Interviewer: The target is an acyl carrier protein from Gammaproteobacteria, and the site mixes exposed hydrophobic side chains with acids, amides and open backbone. How does an antibody Fv cover the greasy parts without stranding the polar ones?

The target sequence is: MEKYSIAQQALLAEVGRILDEPDIRPTDHFIELGGNSMLALQVASMLKEQQIEINVAQLLGDRLENVFIEFTETQLESCE

The starting design is: VH: EVKLHQSGAELVNPGASVKISCKAPGYLANMIINEWVKQRPGHGLEWIGEISEEFDATNYNEKFKDKATFTADTSSNTAYMQLSSLTSDDSAVYYCAKRRAKYWGQGTTVTVSS VL: DIELTQSPSSMYASLGERVTITCKASQDVRKYLNWFQQKPGKSPKTLIYHATKLKDGVPSRFSGSGSGQDYSLIISSLEFEDMGIYYCLQVDRVPFTFGGGTKLELK

Folding the sequences together gives this model.
């Protein structure tokens, strides 16, 4: 994890927690670790509580290191 | 224009320490990763590192690992960077940033007297 | 560390001109590439993040493009307030690193 940002590390940690898999690598694929679309939405939901948004399609189809990570814009959400 | 609020300019003696603060306004308080950048005339910009209290994580640029120490106080939405053993090379403008440098502070000038 | 090489290092341009500034990374940064403007004595102002995304409040004449190692900032029609120094920044791998800057001056 030395070369990965804190935001990228947070994604890997949440995937590991949700899948109960302590040996997550950035090159792993979520589906190959036992993930599915319901679990991917759960990962996305938990990260959003921490102001991190991810591309769920990429989580399902790409290496974990390649999943797009964005930060939630809190000003827009607080105006509801 | 959204800005993070940093502490004021510092004039300090060689060998001393300085602590710079960076406070987010309330509507940015949930941006839980804090970043620090150094800018010197003629040397460009250098990323010092990042900290998150929420994730219990810190990344230091190896160049600054023995120079900078990050802390944060989530209850006051304030991050801190302490610079130690100051030399003339530490004279610079220091910026805090958030969201992988999407938001910036106004900068804090540190001048180490000769 | 990932090196970013900006081109040109400085340029003159006329009002209304289309301006393109490039940033080449030493390795693939997967679109984790920001552009920011800095005026003398002022703090940085982010224009573009994730290679192509326009930050809220930034004029639509600014745009970004690119992927992999090659990125560009484009100003479609230059305005007087666009003078300053433009930097690219990669936020894909730590340590995050900056380009050397491009100084944009009115012709």
């Amino acid at each position: 994890m030395e070369k990965y940002s804190i935001a990228q590390q947070a994604l890997l940690a949440e995937v590991g927690r949700i899948l109960d898999e302590p040996d997550i690598r950035p090159t792993d694929h979520f589906i190959e670790l036992g993930g599915n679309s319901m679990l991917a939405l759960q990962v996305a939901s938990m990260l959003k509580e921490q102001q991190i948004e991810i591309n769920v399609a990429q989580l399902l189809g790409d290496r974990l290191e390649n999943v797009f990570i964005e930060f939630t814009e809190t000003q827009l959400e607080s105006c509801e | 224009e959204v800005k993070l609020h940093q502490s004021g300019a510092e004039l300090v003696n060689p060998g001393a320490s300085v602590k710079i603060s960076c406070k987010a306004p309330g509507y940015l308080a949930n941006m839980i990763i804090n970043e620090w950048v150094k800018q010197r005339p003629g040397h460009g910009l250098e990323w010092i590192g990042e900290i998150s209290e929420e994730f219990d994580a810190t990344n230091y640029n190896e160049k600054f690992k023995d120079k900078a120490t990050f802390t944060a106080d989530t209850s006051s939405n304030t991050a801190y960077m302490q610079l130690s053993s100051l030399t003339s090379d530490d004279s610079a403008v220091y910026y805090c940033a958030k969201r992988r440098a999407k938001y910036w502070g106004q900068g804090t000038t540190v001048t180490v007297s000769s | 560390d990932i090196e970013l090489t900006q081109s040109p290092s400085s340029m003159y341009a006329s009002l209304g001109e289309r301006v393109t500034i490039t940033c080449k990374a030493s390795q693939d940064v997967r679109k984790y590439l920001n552009w920011f403007q800095q005026k003398p004595g002022k703090s940085p102002k982010t224009l573009i993040y994730h290679a192509t995304k326009l930050k809220d409040g930034v004029p639509s004449r600014f745009s970004g493009s690119g992927s992999g190692q090659d990125y560009s900032l484009i100003i479609s029609s230059l305005e007087f307030e666009d003078m300053g120094i433009y930097y690219c920044l990669q936020v894909d791998r730590v340590p995050f690193t900056f380009g050397g800057g491009t100084k944009l001056e009115l012709k």

Designer: That is the problem for each substitution. All structures and effects on binding here are a model's predictions, not measurements. Numbering is sequential along each chain. Binder residues carry VH or VL, and unlabelled residues are the target's.

Interviewer: VH R99 and VH R100 flank F71 and hydrogen-bond to the backbone of T72 and I69 respectively; VL D92 bonds to Q8 through its backbone. Does VH R99S + VH R100G + VL D92N raise, lower or preserve binding?

Designer: It raises predicted binding and is carried forward. VH S99 still meets F71, VH G100 hardly does, and the Q8 bond survives. VH Y103 gains E73. Shedding two long side chains may let the loop settle better, though no substitution is isolated.

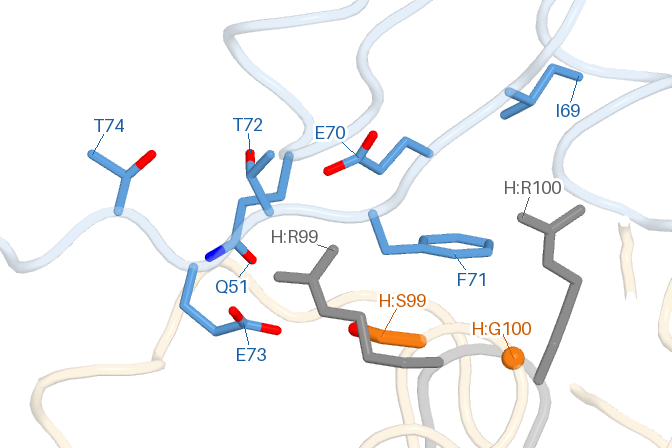
VH R99S + VH R100G near I69, F71 and T72, with old side chains gray, new ones orange and target residues blue. Only one of the repeated predictions is pictured each time, with dashes for its possible hydrogen bonds; the discussion ignores those that don't recur across predictions.

Interviewer: VH N30 rests on Q51, and VH A57 on I6. Would you expect VH N30T + VH A57F to loosen the hold?

Designer: Yes, the predicted hold loosens. VH F57 adds Q9 and A13, but VH F55 loses I6 and VL N92 loses Q8. The new ring may crowd its neighbour.

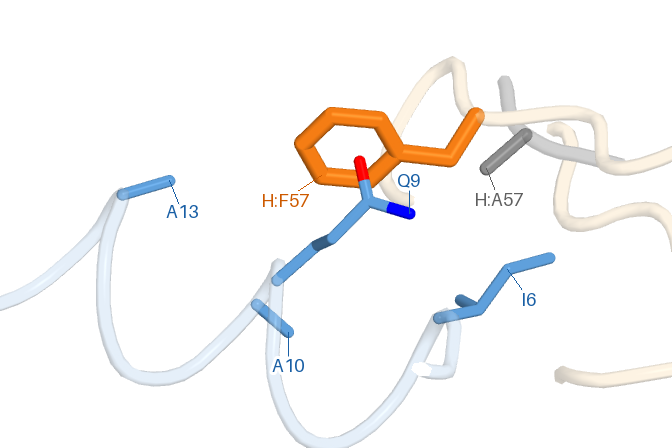
VH A57F beside I6, Q9 and A13.

Interviewer: VH I32 lies against Q50, and VH T58 grazes I6. With VH I32V + VH T58D, which way would binding move?

Designer: Probably nowhere; the prediction stays flat, so neither is kept. Both new residues only brush those partners, suggesting peripheral positions.

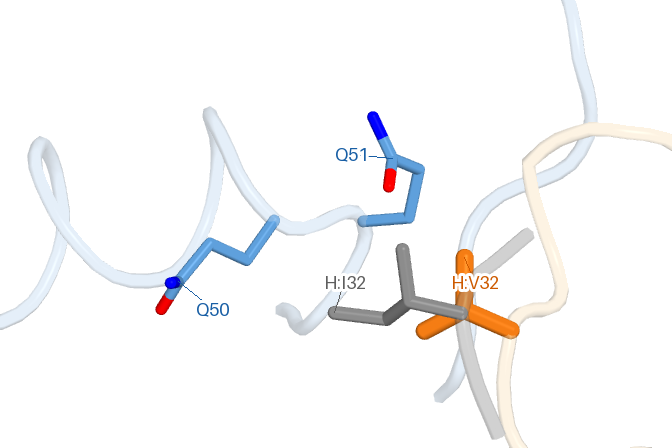
VH I32V near Q50 and Q51.

Interviewer: VH N59 bonds to the Y4 backbone, VH I32 touches Q50, and VL N92 bonds to Q8. Is VH I32Y + VH N59G + VL N92D expected to bind less well?

Designer: Yes, the predicted binding is weaker. VH Y32 finds no stable partner, and VH G59 has no amide for Y4, a plausible cost. The Q8 bond persists.

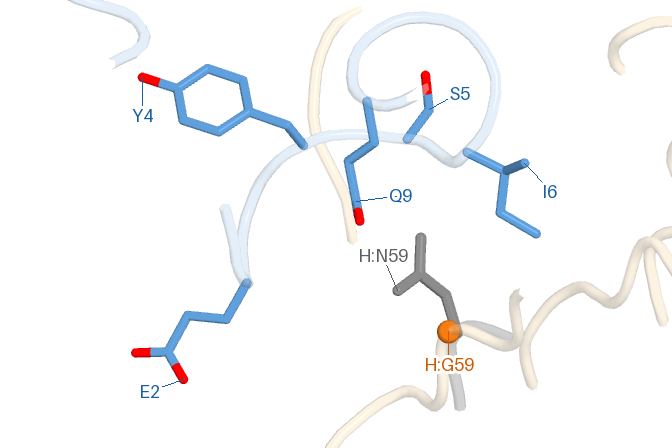
VH N59G near Y4 and I6.

Interviewer: VH E50 touches I6 and bonds to its backbone, VL F96 covers S5, and VH I32 still meets Q50. Following VH I32H + VH E50L + VL F96H, how does the binder compare?

Designer: It is predicted to bind far worse than the best design so far, with no reliable placement on the target. Leucine cannot accept the backbone hydrogen bond, but blame remains uncertain.

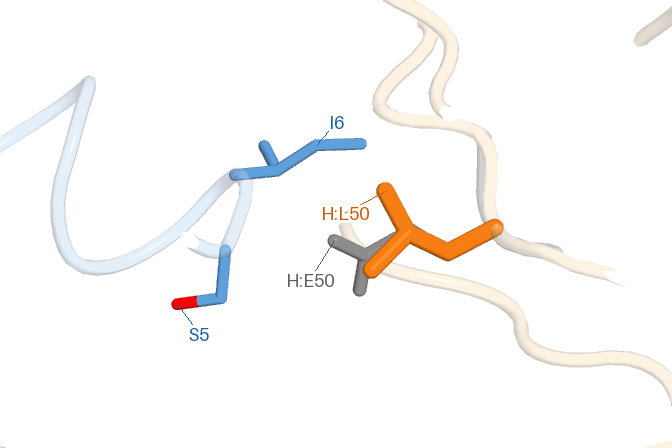
VH E50L near S5 and I6, overlaid on the earlier pose.

Interviewer: VH L28 touches E73, and VH A57 touches I6. Does VH L28S + VH A57L improve binding?

Designer: Yes, predicted binding improves, and both are kept. VH S28 lets go of the target, VH L57 spans I6 and Q9, and VL R93 gains a salt bridge to E2. Leucine may fill space that alanine leaves empty, without phenylalanine's bulk.

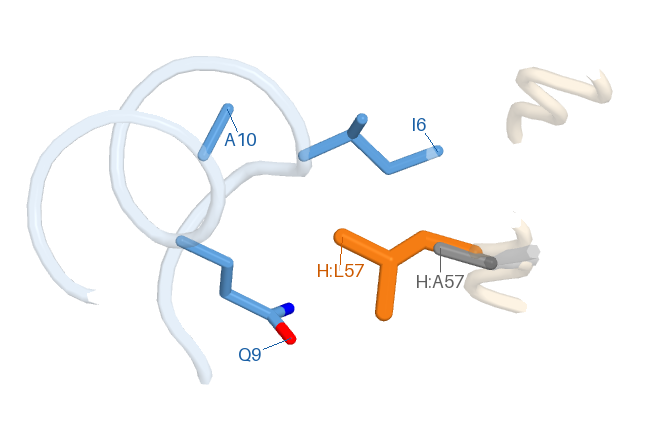
VH A57L beside I6 and Q9.

Interviewer: VH N59 holds the Y4 backbone, and VL Q27 bonds to E2. What does VH N59Q + VL Q27I do to binding?

Designer: It preserves it in the model and is not adopted. VH Q59 keeps Y4 and adds I6 and a bond to Q9. Losing both E2 interactions and the Q8 bond may cancel that gain.

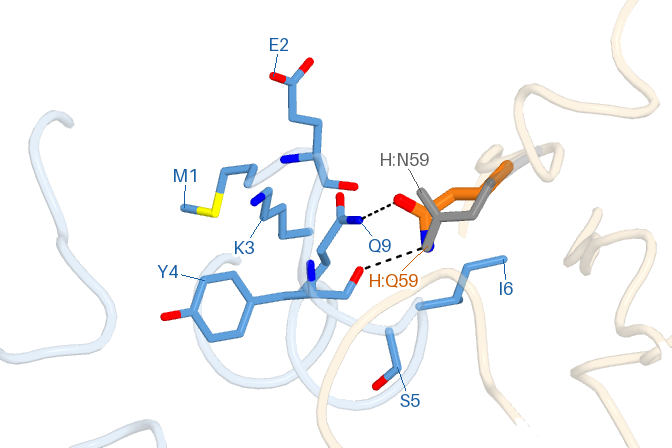
VH N59Q among Y4, I6 and Q9.

Interviewer: VL H50 sits on F68, while VL R93 pairs with E2 and E65 and bonds to Y4. Would VL H50M + VL R93W loosen the hold?

Designer: No, the modelled hold is about unchanged, and the best design so far stays. VL M50 retains F68, and VL W93 lies against Y4. Nonpolar contact may compensate for the missing salt bridges.

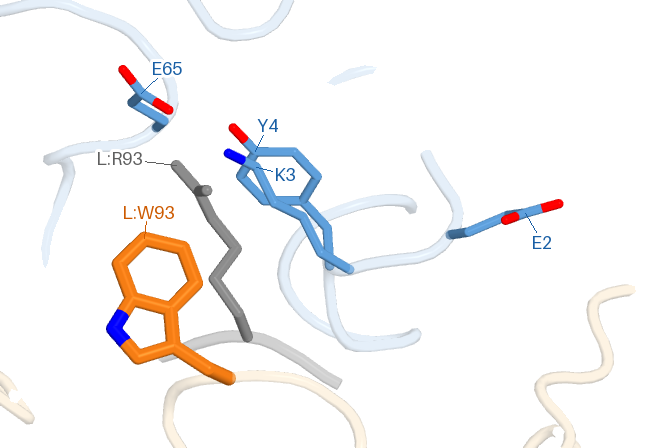
VL R93W near E2, Y4 and E65.

Interviewer: VH S52 abuts I6, and VL V94 touches K3, with a bond between their backbones. Where would VH S52W + VL V94I take binding?

Designer: Sharply downward, most likely; the model cannot place this variant with confidence. Tryptophan is probably too large beside I6, although the isoleucine could contribute.

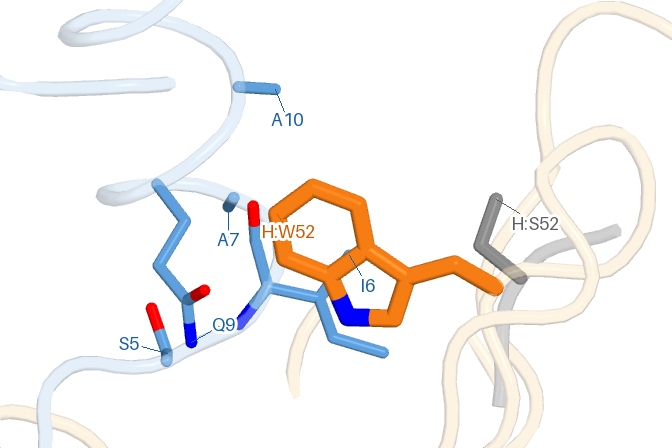
VH S52W near I6 and A7, overlaid on the earlier pose.

Interviewer: VH L57 covers I6 and Q9; VL R93 engages E2, E65 and Y4. Would one anticipate VH L57F + VL R93K binding less well?

Designer: Yes, the predicted binding is much weaker, and no dependable pose emerges. Both variants with VH F57 fare worse, while VL R93 can be replaced, so I suspect the ring.

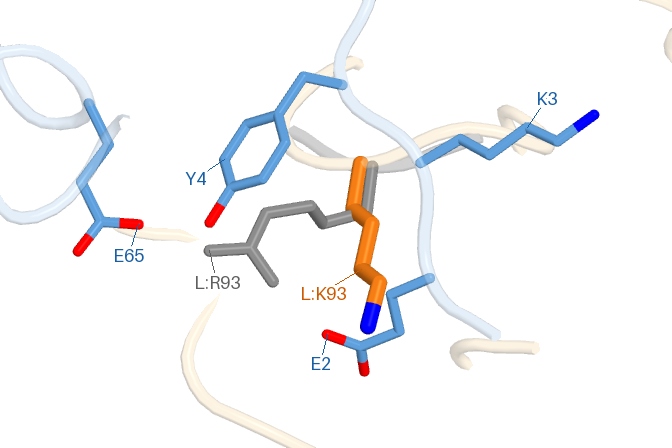
VL R93K near E2, Y4 and E65, overlaid on the earlier pose.

Interviewer: VH I33 touches I6, A7 and F71, and VH E50 holds the I6 backbone. How does VH I33L + VH E50D compare?

Designer: Its computed binding is far worse. The pose shifts, VH L33 misses A7, and the bonds to the I6 and Y4 backbones disappear. Aspartate is probably too short, so even conservative swaps can disturb this patch.

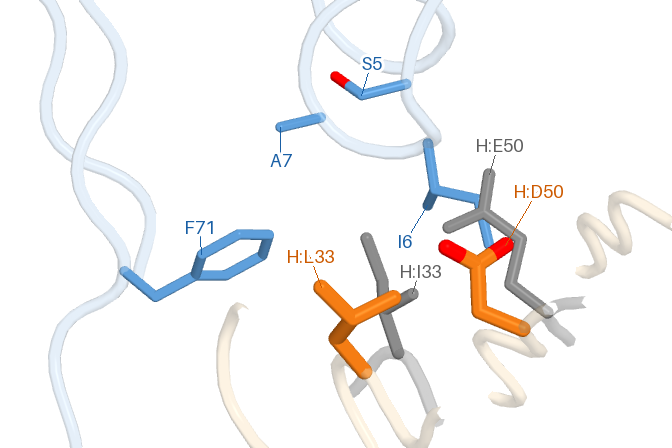
VH I33L + VH E50D around I6, A7 and F71.

Interviewer: VH E54 has no lasting contact, and VH F55 touches I6, A10, Q50 and I52. Is binding improved with VH E54H + VH F55Y?

Designer: Yes, it is predicted to improve, and this becomes the best design so far. VH H54 reaches Q50, while VH Y55 keeps A10 and I52. The added contact may help, as may removing an acid near an acidic target.

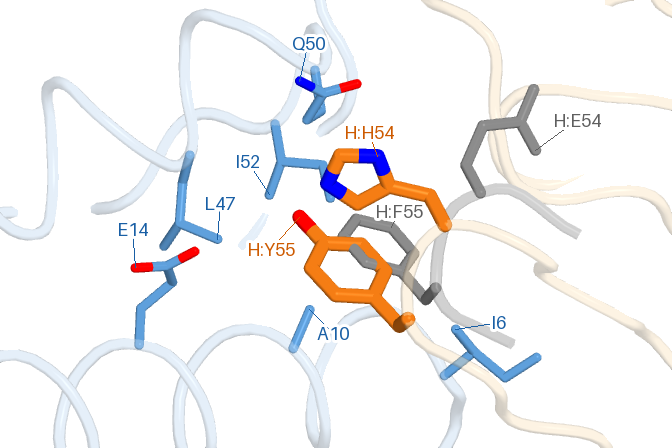
VH E54H + VH F55Y near A10, Q50 and I52.

Interviewer: VH N30 now bonds to Q51, VH S99 touches F71, and VL R30 bonds to the E65 backbone. Does VH N30T + VH S99A + VL R30K raise, lower or preserve binding?

Designer: It lowers predicted binding. VH T30 scarcely reaches Q51, VH A99 keeps F71, and VL K30 turns to N66. The new bond there may not repay the two lost.

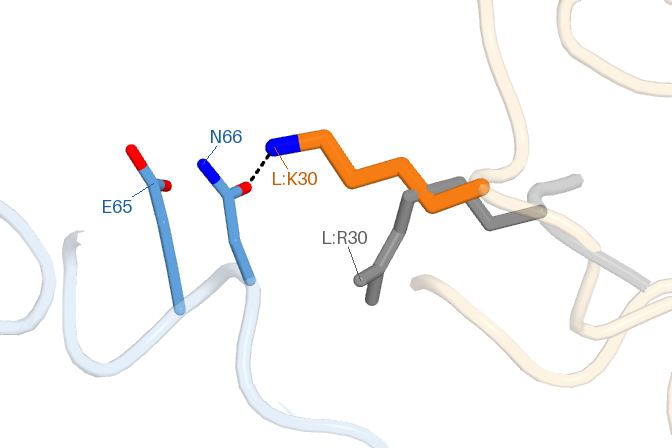
VL R30K beside E65 and N66.

Interviewer: VH M31 touches T74; VH A29 and VL V91 make no consistent contact. Would you expect VH A29I + VH M31K + VL V91S to loosen the hold?

Designer: No, the predicted hold tightens, and all three are kept. VH K31 takes over Q51 from VH N30, and VH Y55 gains Q50 and a hydrogen bond to E14. The other two remain off the target, so any effect of theirs is presumably through loop shape.

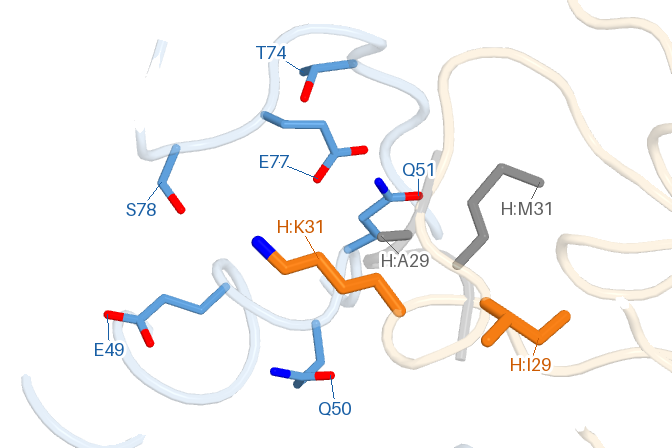
VH A29I + VH M31K near Q51 and T74.

Interviewer: VH I33 meets I6, A7 and F71. VL Y32 touches F68 and bonds to the I69 backbone; VL H50 touches F68 and E70. Which way would VH I33E + VL Y32F + VL H50Y move binding?

Designer: Far downward, the model predicts. VH E33 keeps only F71, and VL F32 has no hydroxyl for I69. VL Y50 bonds to Q58, but the E14 bond and the salt bridge from VH K102 to E73 vanish. Placing a charge in the hydrophobic patch is probably costly.

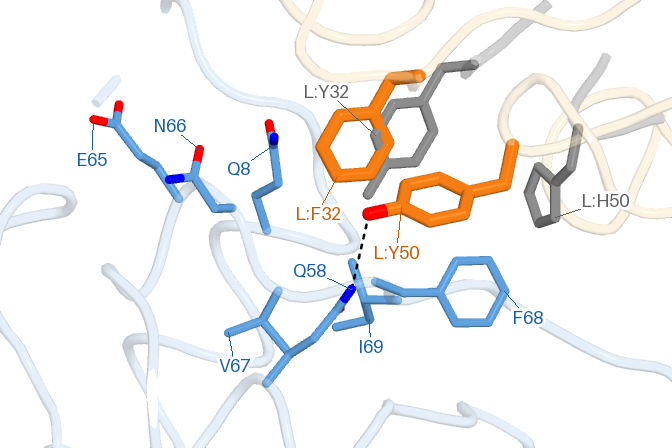
VL Y32F + VL H50Y near Q58, F68 and I69.

Interviewer: VH Y27 spans Q51, E73, T74 and Q75. VH S52 touches I6, which VH I51 only skims. Is VH Y27L + VH I51L + VH S52V expected to bind less well?

Designer: Yes, the predicted binding is far weaker. VH L27 loses all those partners, while the other two contact I6 much as before. The missing ring is the likeliest cause, though valine may also crowd I6.

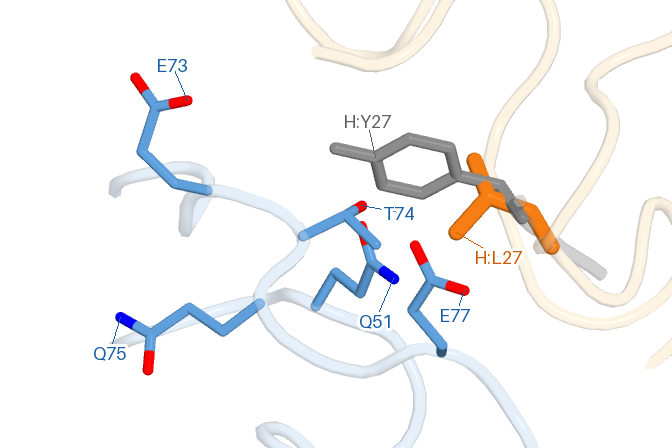
VH Y27L near Q51, E73, T74 and Q75.

Interviewer: VH H54 rests on Q50, which VH N30 just brushes. VH S99 touches F71 and now bonds to E73. How does VH N30D + VH H54R + VH S99D compare?

Designer: It is predicted to bind worse than the best design so far. The Q50 and F71 contacts remain, but the bond to E73 goes, as does the VL R93 salt bridge to E65. Aspartate beside E73 probably brings repulsion.

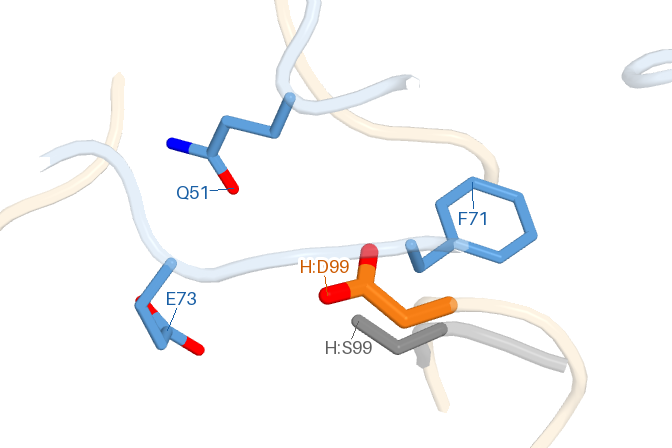
VH S99D near F71 and E73.

Interviewer: Which design is best overall?

Designer: The one completed by VH A29I + VH M31K + VL V91S. It has a confidently modelled interface and far better predicted binding than the start.

Its sequence is: VH: EVKLHQSGAELVNPGASVKISCKAPGYSINKIINEWVKQRPGHGLEWIGEISEHYDLTNYNEKFKDKATFTADTSSNTAYMQLSSLTSDDSAVYYCAKSGAKYWGQGTTVTVSS VL: DIELTQSPSSMYASLGERVTITCKASQDVRKYLNWFQQKPGKSPKTLIYHATKLKDGVPSRFSGSGSGQDYSLIISSLEFEDMGIYYCLQSNRVPFTFGGGTKLELK

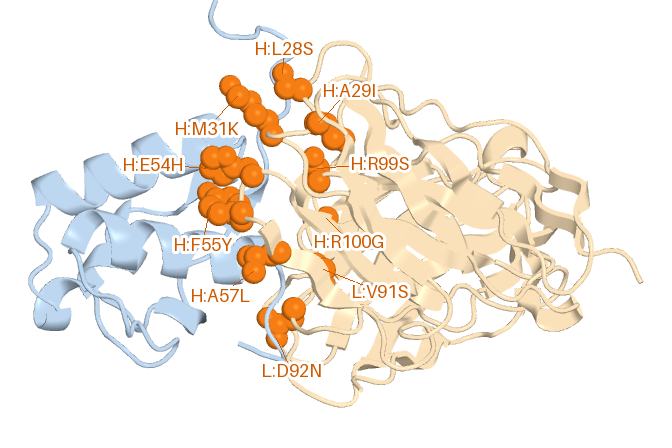
The final complex, with the target pale blue, the binder pale orange and side chains that differ from the start as orange spheres.

Interviewer: What does this target want from a binder?

Designer: The substitutions come in groups, so single-position preferences are inferences. The predictions favor a close fit around I6: isoleucine at VH 33, a small serine at VH 52 and leucine at VH 57. They favor hydrogen bonds to exposed backbone, from VH E50 to I6, an amide at VH 59 to Y4, VL Y32 to I69, and VL V94 to K3.

Near F71 and E73, they favor small, uncharged residues at VH 99 and VH 100, with VH K102 supplying the positive charge. At the edges, they favor tyrosines at VH 27 and VH 55, with VH K31 and VH H54 meeting Q51 and Q50. They argue against large rings at VH 52 or VH 57, acids at VH 33 or VH 99, and shortening VH E50 or removing its charge.